Engineer: The target is a bacterial acylphosphatase: MLKKQFVVYGIVQGVGFRYFTWKKATEIGLNGIVKNQRDGSVYILAEGSASQIDSFRDWLSHGPPSARVDRVEENDYSGTHSFGLFSVEH

The starting binder is a nanobody: QVQLVESGGGLVQAGGSLRLSCAASGFTLINSLVYWYRQAPGKEREWVAAISLLVLRIRYADSVKGRFTISRDNAKNTVYLQMNSLKPEDTAVYYCNVQFFDSSGIHYEYWGQGTQVTVSA

Predicted structure:
């Protein structure tokens, strides 16, 4: 299982981005979270297989039609958080 | 009015069983994410079991795996936590947490008031 964090920049808050991210991640079968950040970006923790993470990364590069994704920063997650099913955090 | 009501807690001897219920009213649990959390005195609240009713996925925390079973009854709009082989370290207030998005994409999160589970040695 891989653990990745993503920070998504663009027009990604107030446009349904968390809803579509939650829906997509849930459909793929990822565990983790999505939350809005104060700087206007969206933070995502994702845990899954390499193929699940690859599918999700590919989707994130475009996002839903209502959003404009300008940049995605991806890093390994080295924390000790116990991931539940994919959920929204605030 | 939206409500989540947990029930089924109580005092039980180690090795015993309890079944918790989380009954929802004012909305349907269909397409919801439902967690059972617990909080012991002096500890942070932790999740123990989760079910996604959208894609029917279930996950358990390692500490309860094989002992706890989460299930649902859509007709009663209720989620259950069957707790078997209970240990004193399972003593906590257990909370139901429900998350969902409405048709407009607005996120909702509700917590129940909690039900006490006490496991005596």
């Amino acid at each position: 299982m891989l653990k990745k964090q993503f920070v998504v920049y663009g027009i990604v808050q107030g446009v349904g981005f968390r809803y579509f991210t939650w829906k997509k991640a849930t459909e793929i079968g990822l565990n983790g979270i999505v939350k809005n950040q104060r700087d206007g970006s969206v933070y995502i923790l994702a845990e899954g297989s390499a193929s699940q993470i690859d599918s999700f990364r590919d989707w994130l590069s475009h996002g839903p039609p209502s959003a404009r994704v300008d940049r995605v920063e991806e890093n390994d997650y080295s924390g000790t958080h116990s991931f539940g099913l994919f959920s929204v955090e605030h | 009015q939206v409500q989540l009501v947990e029930s089924g807690g109580g005092l039980v001897q180690a090795g015993g069983s309890l079944r918790l219920s989380c009954a929802a009213s004012g909305f349907t649990l269909i397409n919801s994410l439902v967690y059972w959390y617990r909080q012991a005195p002096g500890k942070e609240r932790e999740w123990v079991a989760a079910i996604s009713l959208l894609v029917l996925r279930i996950r358990y925390a390692d500490s309860v795996k094989g002992r706890f079973t989460i299930s649902r009854d859509n007709a009663k709009n209720t989620v259950y936590l069957q707790m078997n082989s209970l240990k004193p370290e399972d003593t906590a207030v257990y909370y139901c947490n429900v998350q969902f998005f409405d048709s407009s994409g607005i996120h909702y999160e509700y917590w129940g008031q909690g039900t006490q589970v006490t496991v005596s040695a």

Where do they meet?

Analyst: All structures and binding outcomes here are computed, not measured. The nanobody covers a target helix carrying Y19, W22 and T26, the neighboring G29 to N31 and E47, and a loop and strand from S82 to H90. Numbering is sequential along each chain, not an antibody scheme.

Engineer: The binder's Y35, in CDR1, rests on target G84 and hydrogen-bonds to the L85 backbone. Is Y35W a predicted gain, loss or neutral for binding?

Analyst: Neutral, so the starting design remains the baseline. Tryptophan lies against target G84 and L85, and binder R59 gains a hydrogen bond to target N31. These contacts may offset the lost backbone bond.

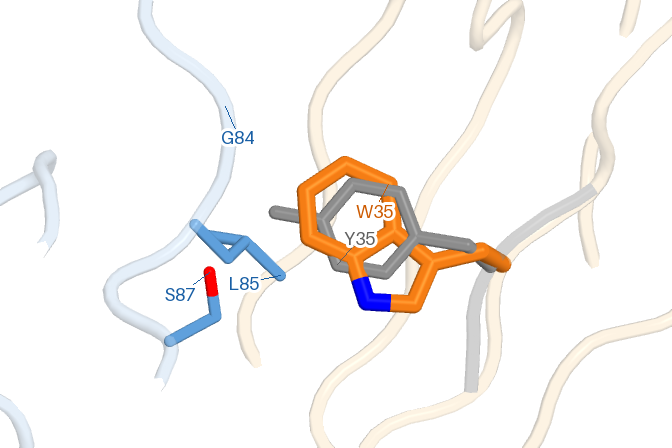
Y35W beside target G84, L85 and S87, with the old side chain gray, the new one orange and target residues blue. These views use one predicted model apiece and draw its polar contacts as dashes; the text goes by what most predictions agree on, which may be fewer bonds.

Engineer: F101, in CDR3, sits against target Y19, W22 and V88. Does F101V strengthen or weaken the modelled complex?

Analyst: It weakens it. Valine keeps target Y19 and W22 but misses V88, and binder L54 loses target W22. Valine is probably too short to span this hydrophobic patch.

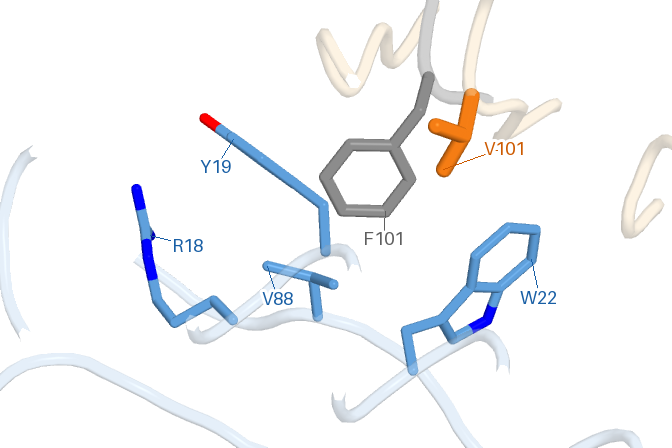
F101V with target R18, Y19, W22 and V88.

Engineer: In CDR2, V55 touches target T26. Binder R59 contacts target N31, G84 and L85, forms a salt bridge with E47 and bonds to the F83 backbone. Is predicted binding stronger or weaker with V55L/R59Q?

Analyst: Far weaker. No reliable bound arrangement emerges, so contacts cannot explain it. Glutamine removes a charge and leucine adds bulk, but neither mutation can be singled out.

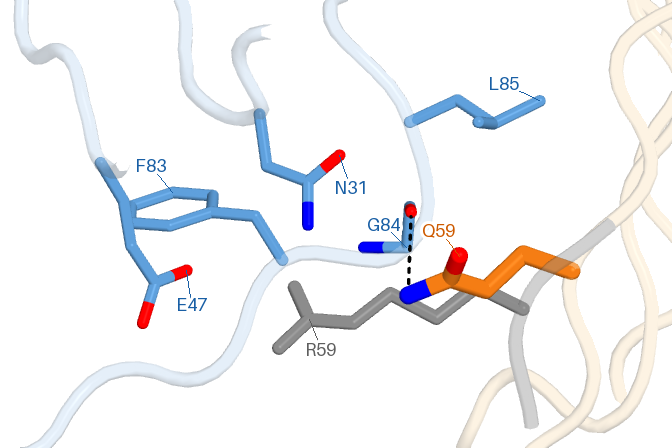
R59Q with target N31, E47, F83, G84 and L85.

Engineer: Y35T/L54Y replaces the tyrosine on target G84 and L85, and a CDR2 leucine on target W22. Does it improve predicted binding?

Analyst: Yes, and it becomes the baseline. T35 makes no lasting contact, but Y54 lies along target W22, K23, T26 and E27, hydrogen-bonding to E27. Binder R59 also gains a bond to the target G84 backbone. A ring with a polar tip plausibly suits this partly charged helix face, though the two mutations share the credit.

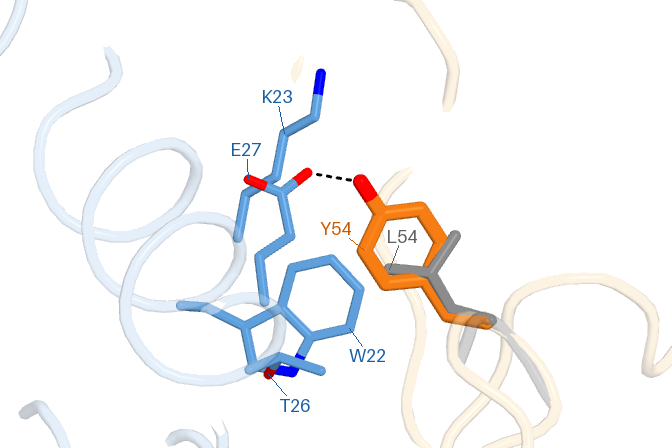
L54Y with target W22, K23, T26 and E27.

Engineer: S52, in CDR2, only grazes target T26 and L85. How do the predictions label S52Y: gain, loss or neutral?

Analyst: A large loss. Tyrosine presses on both residues and bonds to the target F86 backbone. However, binder L33 trades target L85 and S87 for W22, and binder W47 loses a hydrogen bond to target S82. The ring seems to make its contacts by displacing its neighbors.

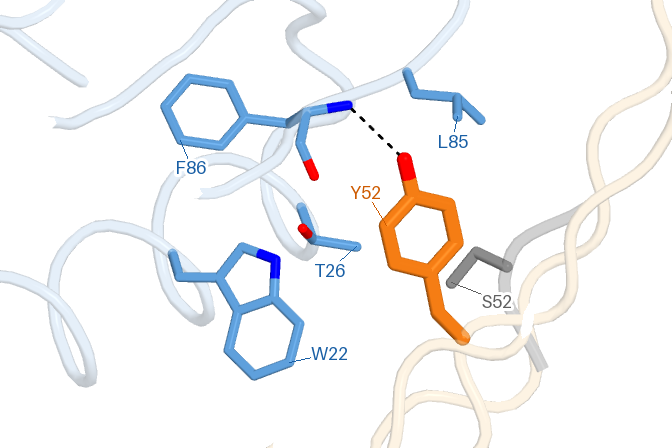
S52Y with target W22, T26, L85 and F86.

Engineer: Binder Y54 covers target W22, K23, T26 and E27, while binder F101 now meets target R18, Y19, W22 and V88. Is Y54L/F101L expected to strengthen or weaken the complex?

Analyst: To weaken it. L54 merely brushes target T26, and L101 contacts target Y19, W22 and K23 but loses R18 and V88. Giving up two rings and the E27 bond probably loosens the hold on the helix.

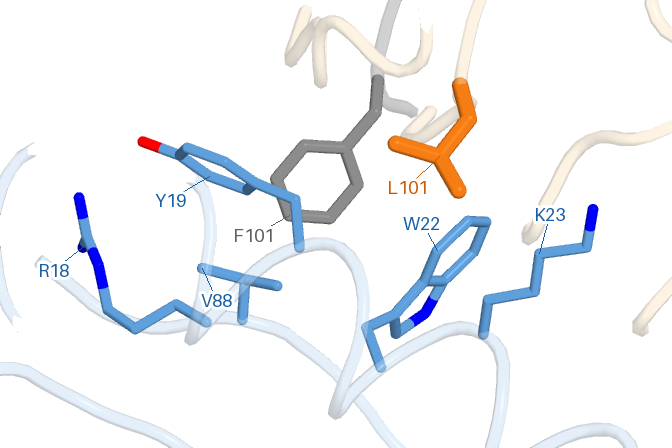
F101L with target R18, Y19, W22, K23 and V88.

Engineer: F101L/E109L changes that same phenylalanine and a CDR3 glutamate that skims target H90. Stronger or weaker predicted binding?

Analyst: Much weaker. L101 holds only target W22 and K23, and L109 hardly reaches target V88 and H90. Binder H107 picks up target Y19, but binder Y54 loses W22 and binder R59 loses its G84 bond. The disturbance appears to spread across the interface.

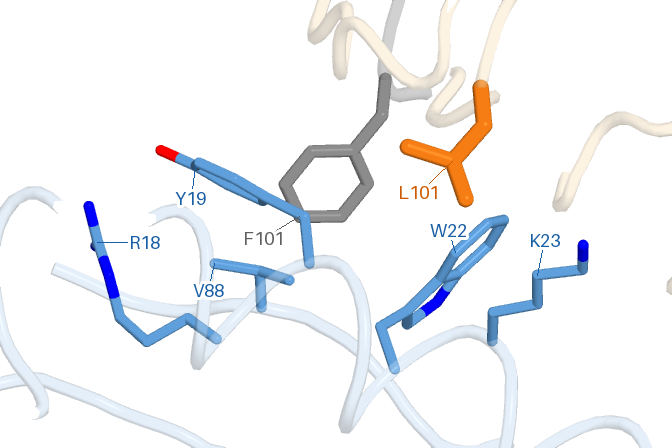
F101L beside target R18, Y19, W22, K23 and V88.

Engineer: G105, in CDR3, has only faint contact with target Y19. Does G105Y improve computed binding?

Analyst: Yes, and it joins the baseline. Tyrosine settles against target Y19 and F20. This lone mutation likely helps by covering aromatic surface that glycine, lacking a side chain, leaves open.

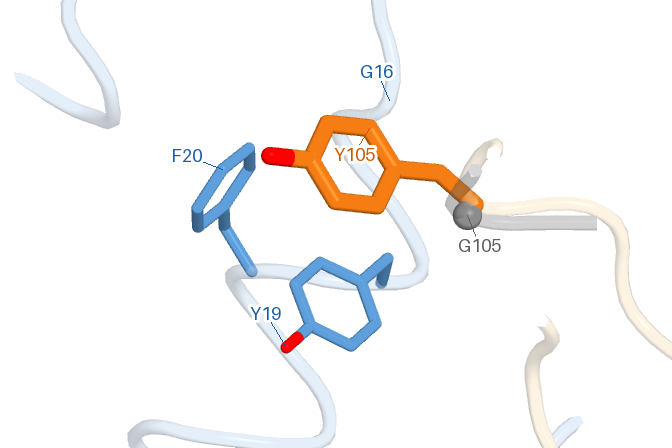
G105Y with target G16, Y19 and F20.

Engineer: Binder E109 has no persistent target contact in this baseline. Is E109D a modelled gain, loss or neutral?

Analyst: Neutral, so glutamate stays. Aspartate makes no stable contact either, and shortening a side chain away from the target while keeping its charge presumably changes little.

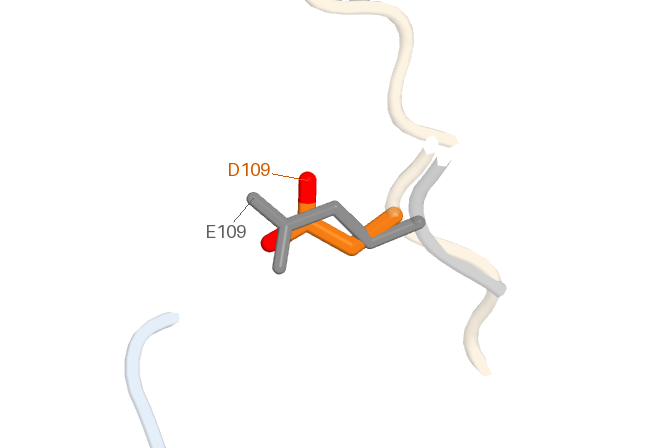
E109D, with no target residue close enough to draw.

Engineer: Neither S32 in CDR1 nor L56 in CDR2 consistently touches the target. Does S32A/L56G strengthen or weaken the predicted complex?

Analyst: It strengthens it, and both mutations are carried forward. Neither new residue makes a steady contact, so the contacts do not explain the gain. An effect on loop shape is possible, since glycine allows backbone angles that leucine disfavors.

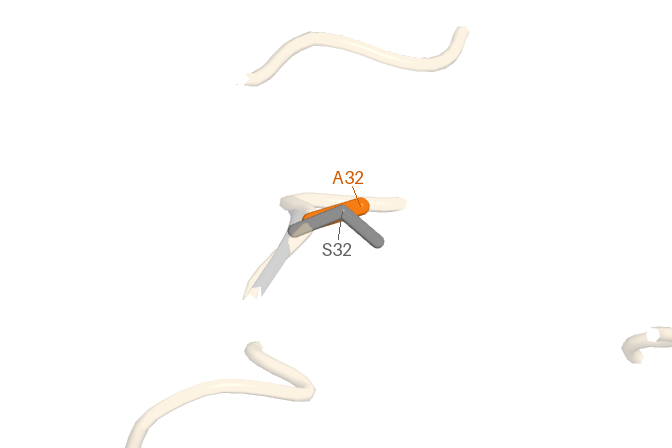
S32A, with no target residue close enough to draw.

Engineer: Binder Y105 lies on target Y19 and F20. Is Y105K predicted to bind more strongly or more weakly?

Analyst: Neither; it is about equal, and tyrosine stays. Lysine contacts the same pair. Its long hydrocarbon stem can lie against rings, and its charge can interact with their faces, which may let it stand in for tyrosine.

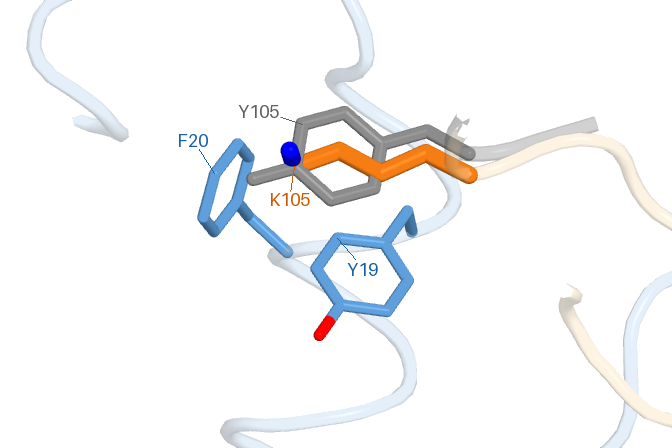
Y105K with target Y19 and F20.

Engineer: R57, in CDR2, hydrogen-bonds to target N31 and the G29 and L30 backbones, and leans on G29 and L85. R57Q/Y105G replaces it along with the tyrosine on target Y19 and F20. Does that improve modelled binding?

Analyst: No, it makes it worse. Q57 keeps only target L85, G105 scarcely meets target Y19, and binder Y54 loses a hydrogen bond to target K23. Undoing the earlier gain at 105 could explain the drop, so the cost of losing arginine's bonds is uncertain.

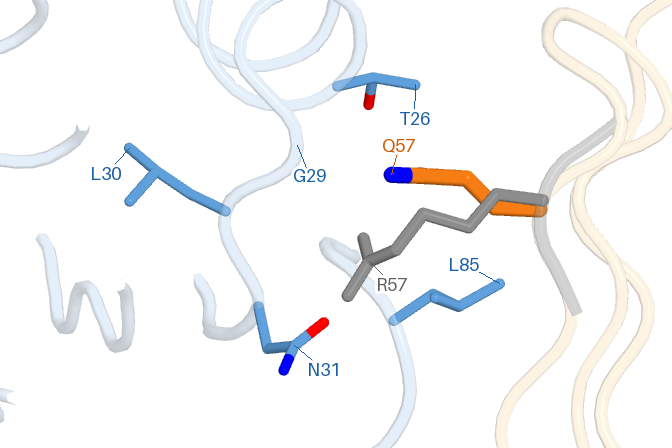
R57Q with target T26, G29, L30, N31 and L85.

Engineer: Binder S52 lightly touches target T26 and L85, and binder F101 spans target R18, Y19, W22 and V88. Is S52N/F101S a computed gain, loss or neutral?

Analyst: A loss. N52 only grazes target W22, T26 and L85, while S101 retains just target Y19. Binder Q99 and H107 gain contacts with target S87 and W22, respectively, but these apparently cannot replace the ring. Asparagine may also contribute to the drop.

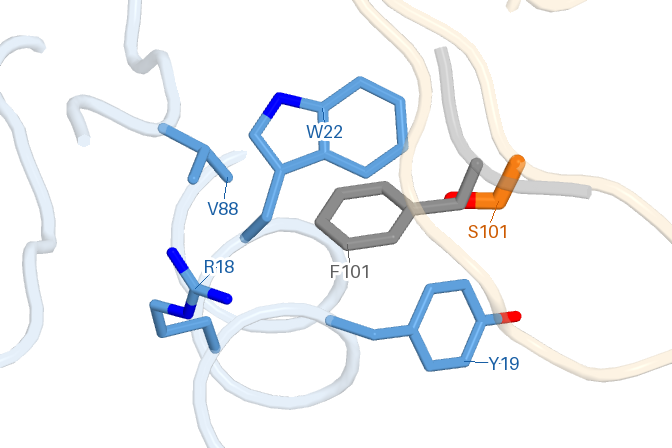
F101S with target R18, Y19, W22 and V88.

Engineer: L33, in CDR1, sits on target L85 and S87. Binder Y54 now contacts target W22, K23 and E27, hydrogen-bonding to the last two. Does L33I/Y54W strengthen or weaken the modelled complex?

Analyst: It weakens it. I33 swaps target S87 for W22, and binder R59 loses target L85. W54 covers target W22, K23, T26 and E27 but forms neither hydrogen bond. The missing hydroxyl may matter, as may isoleucine's different branching.

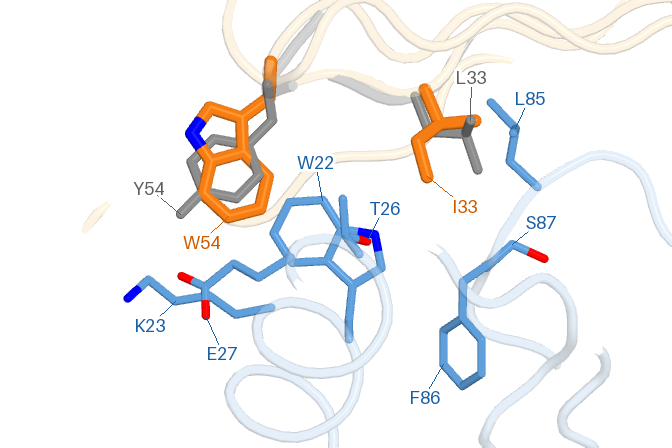
Y54W and L33I with target W22, K23, T26, E27, L85, F86 and S87.

Engineer: Binder R59 pairs with target E47, touches N31 and L85, and bonds to the F83 and G84 backbones. Binder F101 still spans target R18, Y19, W22 and V88. Is predicted binding stronger or weaker for R59P/F101Y?

Analyst: Far weaker, with no trustworthy placement from which to read contacts. Proline could distort the binder's backbone, or the added hydroxyl could fit the hydrophobic patch poorly.

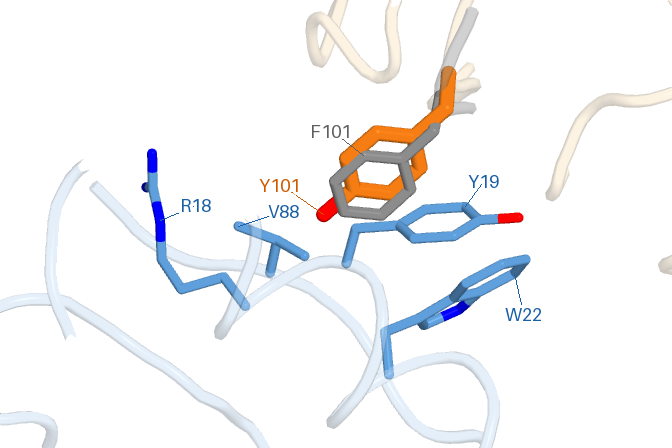
F101Y with target R18, Y19, W22 and V88.

Engineer: R59G/Y105R replaces that same arginine and the tyrosine on target Y19 and F20. Does it improve expected binding?

Analyst: No, it is roughly neutral, and the baseline stands. G59 just brushes target L85, R105 lies against target Y19 and F20, and binder F101 loses target R18. The contacts do not explain why so much can go at so little cost. Either R59's bonds matter less than they appear to, or R105 compensates.

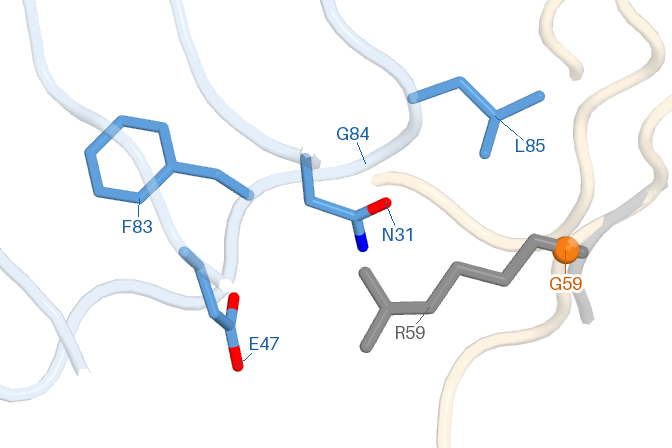
R59G with target N31, E47, F83, G84 and L85.

Engineer: Which design comes out best overall?

Analyst: The one carrying S32A/Y35T/L54Y/L56G/G105Y. It is predicted to bind far better than the start, with a confidently modelled interface. Its sequence is: QVQLVESGGGLVQAGGSLRLSCAASGFTLINALVTWYRQAPGKEREWVAAISLYVGRIRYADSVKGRFTISRDNAKNTVYLQMNSLKPEDTAVYYCNVQFFDSSYIHYEYWGQGTQVTVSA

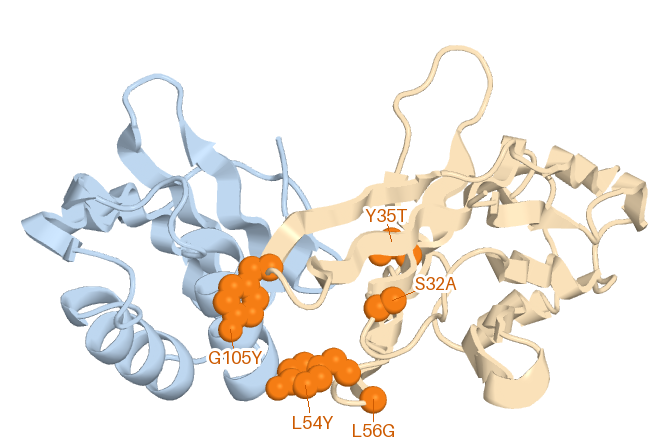
The final complex, with the target pale blue, the binder pale orange and side chains that differ from the start as orange spheres.

Engineer: What does this target want from a binder?

Analyst: The predictions favor broad coverage of its helix. That means phenylalanine at binder position 101, against target Y19, W22 and V88, and tyrosine at 54, offering a ring to target W22 and hydrogen bonds to K23 and E27. Position 105 does best with a side chain that reaches target Y19 and F20, with tyrosine and lysine about equal.

Beside the helix, the favored design keeps hydrophobic L33 and A50 on target L85, and W47 on target F83 and G84. Binder R57, R59, Q99 and H107 supply polar bonds, though their individual worth is unresolved. Smaller residues at binder positions 32, 35 and 56 accompany gains, but only in paired mutations.

The predictions argue against shrinking binder F101 or putting a bulky ring at 52, and against the combinations L33I/Y54W, V55L/R59Q and R59P/F101Y. They favor added bulk where it covers open target surface without dislodging neighboring contacts.